The target is the protein-export protein SecB from Thalassospira.

Target sequence: MADENTTGAEGAAEQQQQPAANPITIHTQYIKDLSFENPNAPESVALQQQPKINIDVDVEARTTQDQKLHEVTIKINVKADVADKVAFIAELQYGAVVTLNVSDEHRLPVLMIEVPRLLFPYVRKIIADLTADGGFPPLMMQQIDFADLFRKKFAKKMEGQPAGNA

Starting minibinder: MERRKKELREEVRRRIRPDMSREELVELAKELYEEFPEIEDLDIEMAIIDILAQKKGETWLIN

Co-folded model of the target and the binder:
């Protein structure tokens, strides 16, 4: 009534009420490890053939001792070959610290699927910039289905292989 | 669905031992796929990994 900002406050109040339902809070993100190797330079940069790209992806999650914070890490290993010679090797470990507001049964799916999905655009950009700086066309990684990745890693673990290759 | 997911996790907790072999874990997964056909295989697999890690007190949760 006397508060005509009530109309604007109603909009602001609605906005203020909405964030309280966030299941994931990302506090910080960082490069844990990054490397690039171009062992056959300068010949590798003169190659005209499109390289054969092998990408290995893994996701790890850790929880602090107080069980309040989690670190999710995406691990990328890229090997590019042309005519059976190495064009480049790239490695990235990209981490984030998150807090979850989910039930116990949803904790692992969120950490291993949803959080990596949120982090992946940064990983994609880092890999693209790294390969471009290496003298190659930027490697633009396609979207990863992290649910499928988990299933594949589970299947390999059950076959007795280390869950290292996607 | 949430009730069945809780039942799944209770059953996994009852059956899992921290020293289970790979072959025993494969058999457990096969049994659970059949016992909980309404639950996605992914959710069953995640319950196995989550509870195994909890009983070992390490791995993906604390590493």
């Amino acid at each position: 009534m006397a508060d005509e900002n009530t109309t604007g406050a109603e909009g602001a109040a609605e906005q203020q009420q909405q964030p309280a339902a966030n299941p994931i809070t990302i506090h910080t993100q960082y490069i844990k490890d990054l490397s690039f190797e171009n062992p056959n330079a300068p010949e590798s940069v003169a190659l005209q053939q499109q390289p054969k790209i092998n990408i290995d992806v893994d996701v790890e999650a850790r929880t602090t001792q107080d069980q309040k914070l989690h670190e999710v890490t995406i691990k990328i290993n890229v090997k590019a070959d042309v005519a059976d010679k190495v064009a480049f090797i790239a490695e990235l470990q990209y981490g984030a610290v998150v807090t979850l507001n989910v039930s116990d049964e949803h904790r692992l799916p969120v950490l291993m699927i949803e959080v990596p999905r949120l982090l992946f655009p940064y990983v994609r950009k880092i890999i693209a910039d790294l390969t471009a700086d290496g003298g190659f066309p930027p490697l633009m990684m396609q979207q990863i289905d992290f649910a499928d990745l988990f299933r594949k890693k589970f299947a390999k673990k059950m076959e007795g292989q280390p869950a290292g290759n996607a | 669905m949430e009730r069945r997911k809780k039942e799944l996790r209770e059953e996994v907790r009852r059956r899992i031992r921290p020293d289970m072999s790979r072959e025993e874990l494969v058999e457990l997964a096969k049994e659970l796929y059949e016992e909980f056909p309404e639950i996605e295989d992914l959710d069953i697999e995640m319950a196995i990994i989550d509870i195994l890690a909890q009983k070992k007190g390490e791995t993906w949760l604390i590493n």

Nothing here is measured: every structure and every outcome is a computed prediction.

Trial 1 mutates the binder with E2R, L42Y and L61H. E2 lies near the like-charged target E105, L42 rests against target A147, F150 and R151, and L61 grazes target A61 and R107. How does the design respond?

Prediction: Computed affinity decreases sharply, and no reliable binding mode emerges. Tyrosine may be too bulky at 42, but any of the three mutations could be responsible. The starting design remains the current lead.

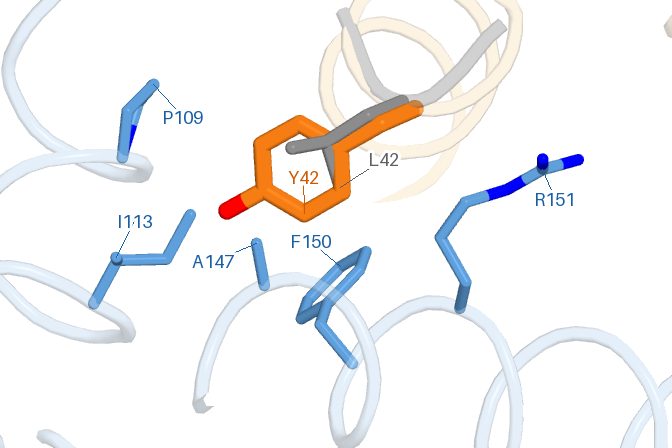
Binder L42Y near target A147, F150 and R151, with the old side chain gray, the new one orange and target residues blue. The close-ups each come from a single predicted structure, whose polar contacts are dashed; the description keeps to bonds found in a majority of the models.

In trial 2, binder E45 forms a salt bridge with target R151 and touches F154, while loop residues L61 and I62 make little or no steady contact. What follows from E45Q, L61Y and I62L?

Prediction: The calculation disfavors the set. Y61 gains a backbone hydrogen bond with target A61 and contact with L108, but neutral Q45 loses its salt bridge to R151, as does binder D41. Those losses probably outweigh the gains.

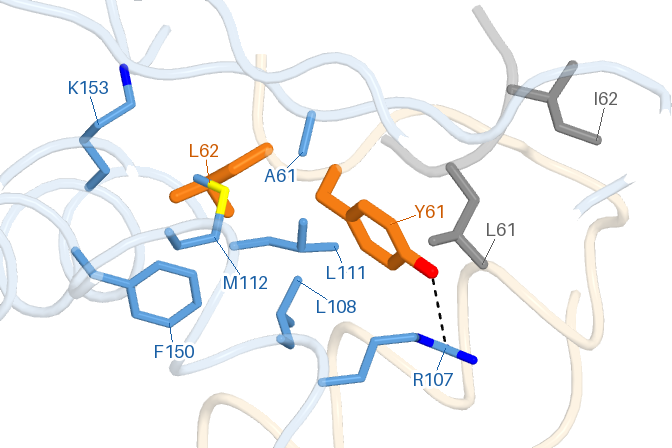
Binder L61Y and I62L near target A61, L108 and M112.

Trial 3 brings D43Y, T59L and W60N. Binder D43 and T59 have no steady partners, whereas W60 lies against target A61, L108 and L111. What does this exchange do?

Prediction: Modelled affinity increases, and all three mutations enter the current lead. Y43 meets target P109. L59 lies along target T63, T64 and Q65, with a backbone hydrogen bond to T63, and N60 hydrogen-bonds to R62. Anchoring the loop along this target strand plausibly repays the loss of tryptophan.

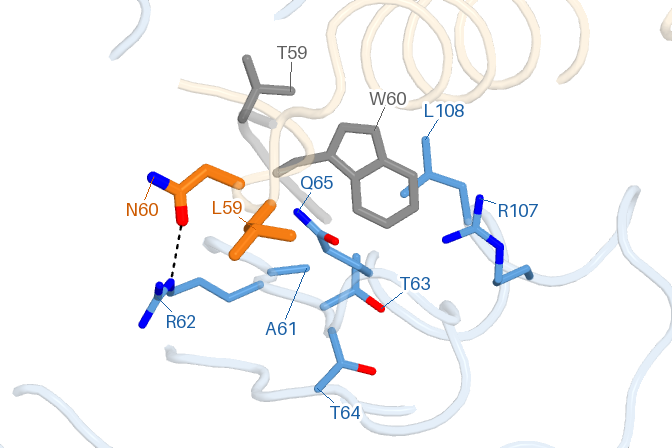
Binder W60N and T59L beside target R62, T63, T64 and Q65.

Binder K5 brushes target E105 and H106, and D50, in helix 3, pairs with target R107 and touches L108. How do K5V and D50T fare in trial 4?

Prediction: They are strongly disfavored, leaving the binder's placement uncertain. Threonine cannot supply the negative charge that suits R107, a likely cost.

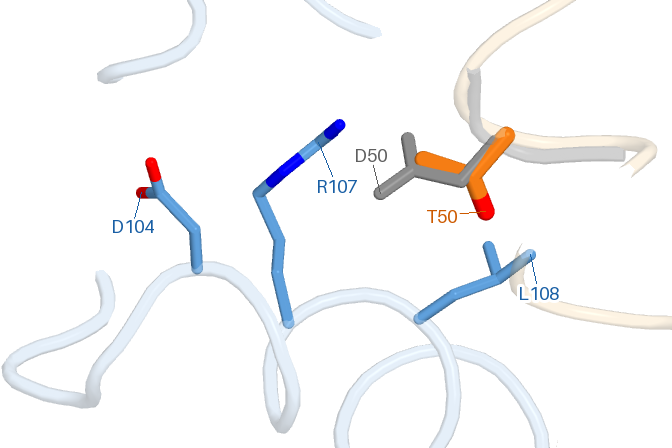
Binder D50T near target R107 and L108.

Trial 5 combines E2D and L42K. Binder E2 now hydrogen-bonds to target H106, and L42 sits against A147, F150 and R151. What happens?

Prediction: Expected affinity decreases steeply, with no dependable complex. Lysine would bring positive charge to a largely nonpolar patch beside target R151, and the shorter aspartate might miss H106.

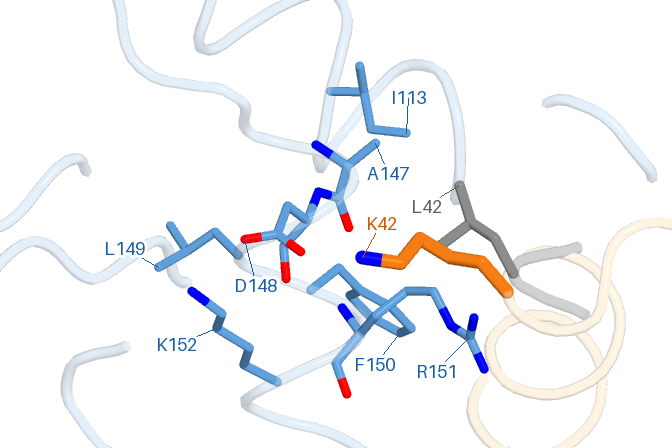
Binder L42K near target I113, F150 and R151.

Trial 6 pairs R22N with L42M. R22, in binder helix 2, touches target M158 and G160, while L42 occupies the patch at F150. Which way does the calculation move?

Prediction: Computed affinity decreases. N22 keeps M158 and hydrogen-bonds to the target K157 backbone. M42 adds target I113, but binder I49 loses F150. Flexible methionine may fit less snugly, though its effect is not isolated.

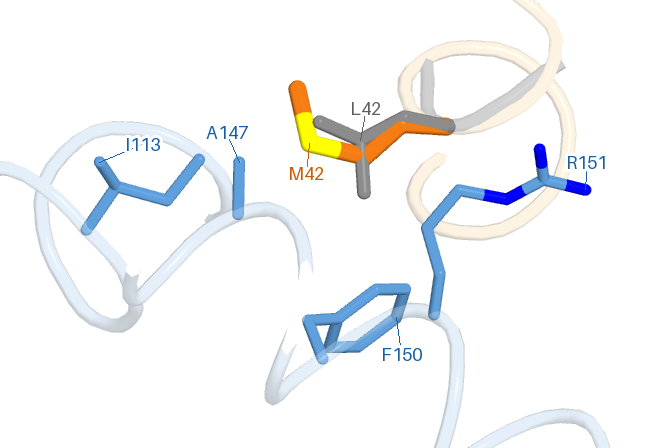
Binder L42M among target I113, A147, F150 and R151.

For trial 7, take R9G, L42W and L61F. Binder R9 lies against target D104 and E105, L42 against the F150 patch, and L61 against A61 and L108. What is the result?

Prediction: The calculation strongly disfavors them and finds no convincing arrangement. Glycine removes a contacting side chain and may loosen helix 1, while tryptophan may crowd the patch.

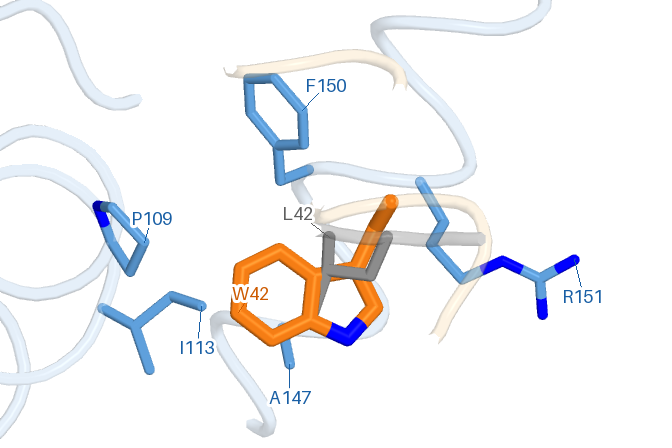
Binder L42W near target I113, A147 and F150.

Trial 8 makes R9A and L59I, where binder R9 touches target D104 and E105, and L59 runs along T63 to Q65. What should we expect?

Prediction: Modelled affinity decreases greatly, and the docking becomes unreliable. Alanine may be too short to cover E105, or isoleucine's branching near the backbone may disturb the loop.

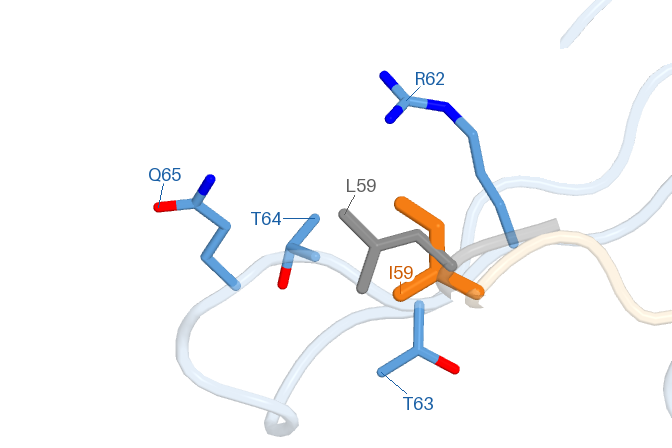
Binder L59I beside target T63, T64 and Q65.

Binder K5 grazes target E105 and H106, V26 touches M158, and Y43 touches P109. Where do K5E, V26T and Y43W take trial 9?

Prediction: The trio is heavily disfavored, with no trustworthy placement. Possible causes are repulsion from E105, a polar group against M158 and an oversized ring at P109.

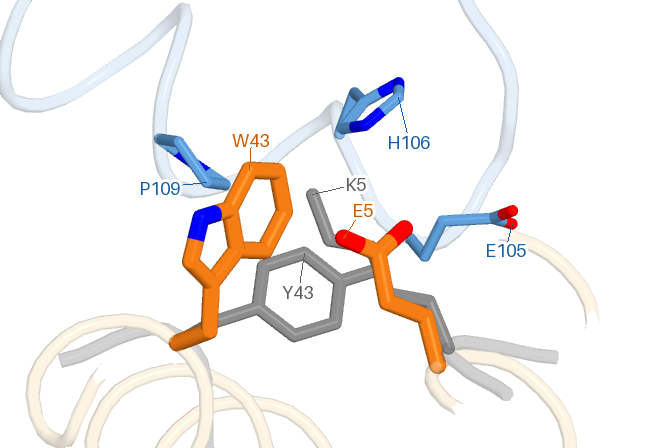
Binder Y43W and K5E near target E105, H106 and P109.

Trial 10 introduces D50I and Q54S. Binder D50 pairs with target R107 beside L108, and Q54 only brushes Q67 and R107. How does this pair do?

Prediction: Expected affinity decreases sharply, and the binding mode is unresolved. Isoleucine could suit L108 but offers R107 no charge partner.

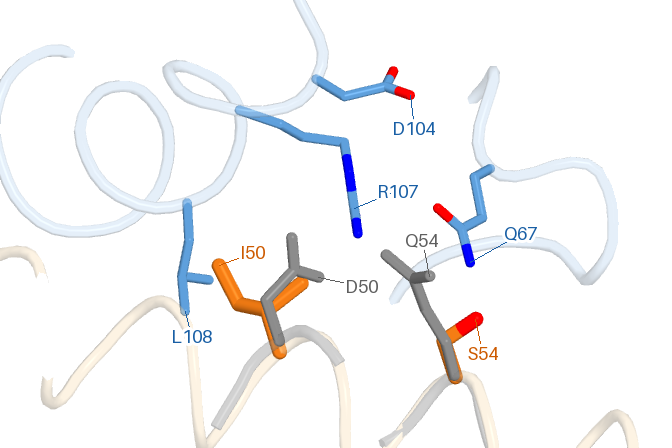
Binder D50I and Q54S near target Q67, R107 and L108.

In trial 11, binder E2 hydrogen-bonds to target H106 close to E105, and D41 forms a salt bridge with R151. What comes of E2L and D41M?

Prediction: The calculation disfavors this by a wide margin and gives no reliable complex. Neither nonpolar replacement can keep those polar bonds, which may matter more than relieving repulsion from E105.

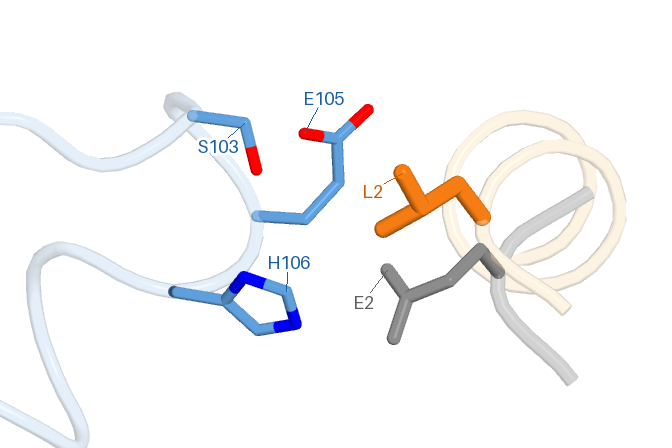
Binder E2L near target S103, E105 and H106.

Trial 12 tests K5I and L42I. Binder K5 makes slight contact with target E105 and H106, and L42 meets A147, F150 and R151. What changes?

Prediction: Computed affinity increases, so both join the current lead. I5 settles against target E105, and I42 keeps leucine's partners. Binder D41 gains contact with R151, while I49 loses F150. A closer fit at either mutated site could explain the gain.

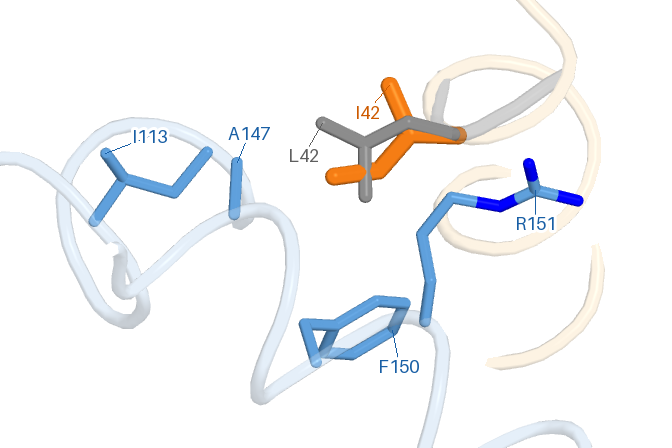
Binder L42I against target A147, F150 and R151.

Trial 13 applies D50Q and Q54E, moving a negative charge along binder helix 3. D50 pairs with target R107, which Q54 just grazes. What is the effect?

Prediction: The move is strongly disfavored, and the binder finds no well-defined position. An acid at 54 apparently cannot stand in for D50.

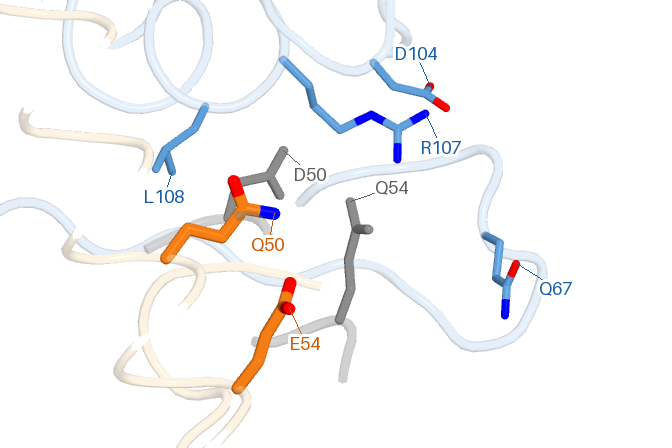
Binder D50Q and Q54E near target Q67 and R107.

Binder K6 touches target E105, while R22 touches M158 and hydrogen-bonds to the K157 backbone. What do K6R and R22P do in trial 14?

Prediction: Modelled affinity is essentially unchanged, and the current lead stays. R6 forms a salt bridge with E105, while P22 keeps M158 but loses the hydrogen bond. Gain and loss may cancel.

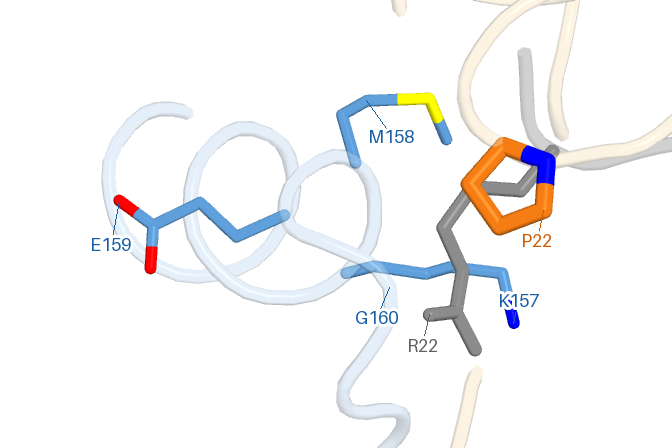
Binder R22P beside target K157 and M158.

Trial 15 uses R22L and Q54H, where binder R22 engages target K157 and M158, and Q54 brushes R107. How does the design fare?

Prediction: Expected affinity decreases greatly, with no credible docking. Proline also gives up the hydrogen bond at 22 without such a drop, so the contacts do not explain this.

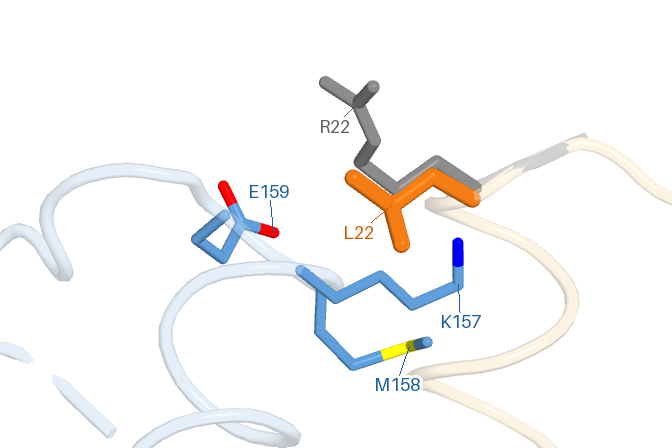
Binder R22L near target K157, M158 and E159.

In trial 16, binder R22 again meets target K157 and M158, and L61 touches L108 and shares a backbone hydrogen bond with A61. What about R22Q and L61H?

Prediction: The pair is disfavored by the calculation. Q22 keeps the hydrogen bond but loses M158. H61 turns to target E60 and R62, and the backbone bond to T63 passes from binder L59 to N60. This loop shift and the lost nonpolar contacts may be the cost.

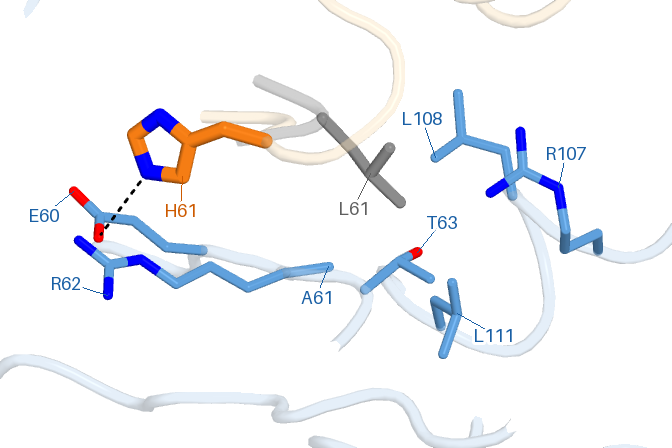
Binder L61H near target E60, A61, R62 and L108.

Trial 17 makes R9F and M46G. Binder R9 touches target E105, and M46 lies against L108, P109, M112, I113 and F150. What is the outcome?

Prediction: Computed affinity increases, and both mutations are kept. F9 covers target D104 and E105, while G46 only skims L108 and F150. Binder R13 gains a salt bridge with D104, and R22 reaches E159 and G160. Removing methionine may let the helices reseat, though glycine could simply be a cost that the ring outweighs.

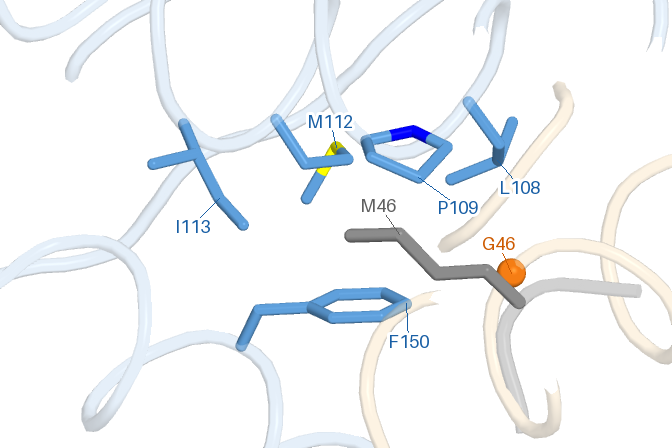
Binder M46G near target L108, P109, M112, I113 and F150.

This design is the overall best, with predicted affinity far above the start and a confidently modelled interface. It carries K5I, R9F, L42I, D43Y, M46G, T59L and W60N.

Final sequence: MERRIKELFEEVRRRIRPDMSREELVELAKELYEEFPEIEDIYIEGAIIDILAQKKGELNLIN

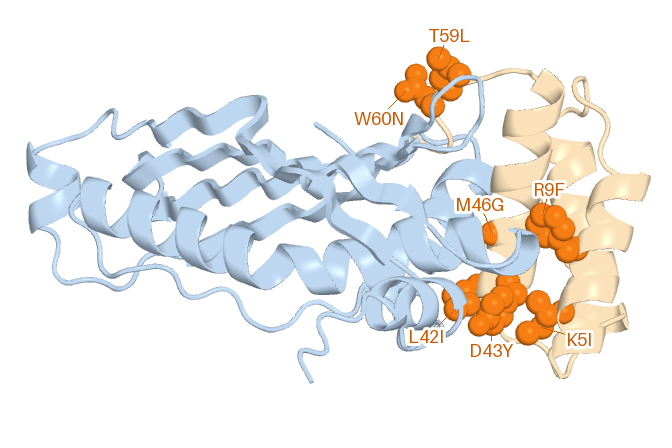
The final complex, with the target pale blue, the binder pale orange and the mutated side chains as orange spheres.

What does SecB want from a binder? Mutations always come in groups here, so each preference is an inference. The predictions favor acids at binder 41 and 50, facing target R151 and R107, and retaining E45. They favor a branched nonpolar residue at 42 against F150, tyrosine at 43 against P109, and nonpolar contact with F154 and M158 from binder I49, L25 and V26. Position 46 tolerates glycine.

In binder helix 1, they favor E2 bonded to target H106, isoleucine at 5 and a large side chain at 9 over E105, with R13 pairing with D104. In the loop, L59, N60 and L61 hold target A61 to Q65 through hydrogen bonds and close contact. The calculation disfavors designs that remove the charge at 50, shrink residue 9, put an aromatic or lysine at 42, or place a ring at 61.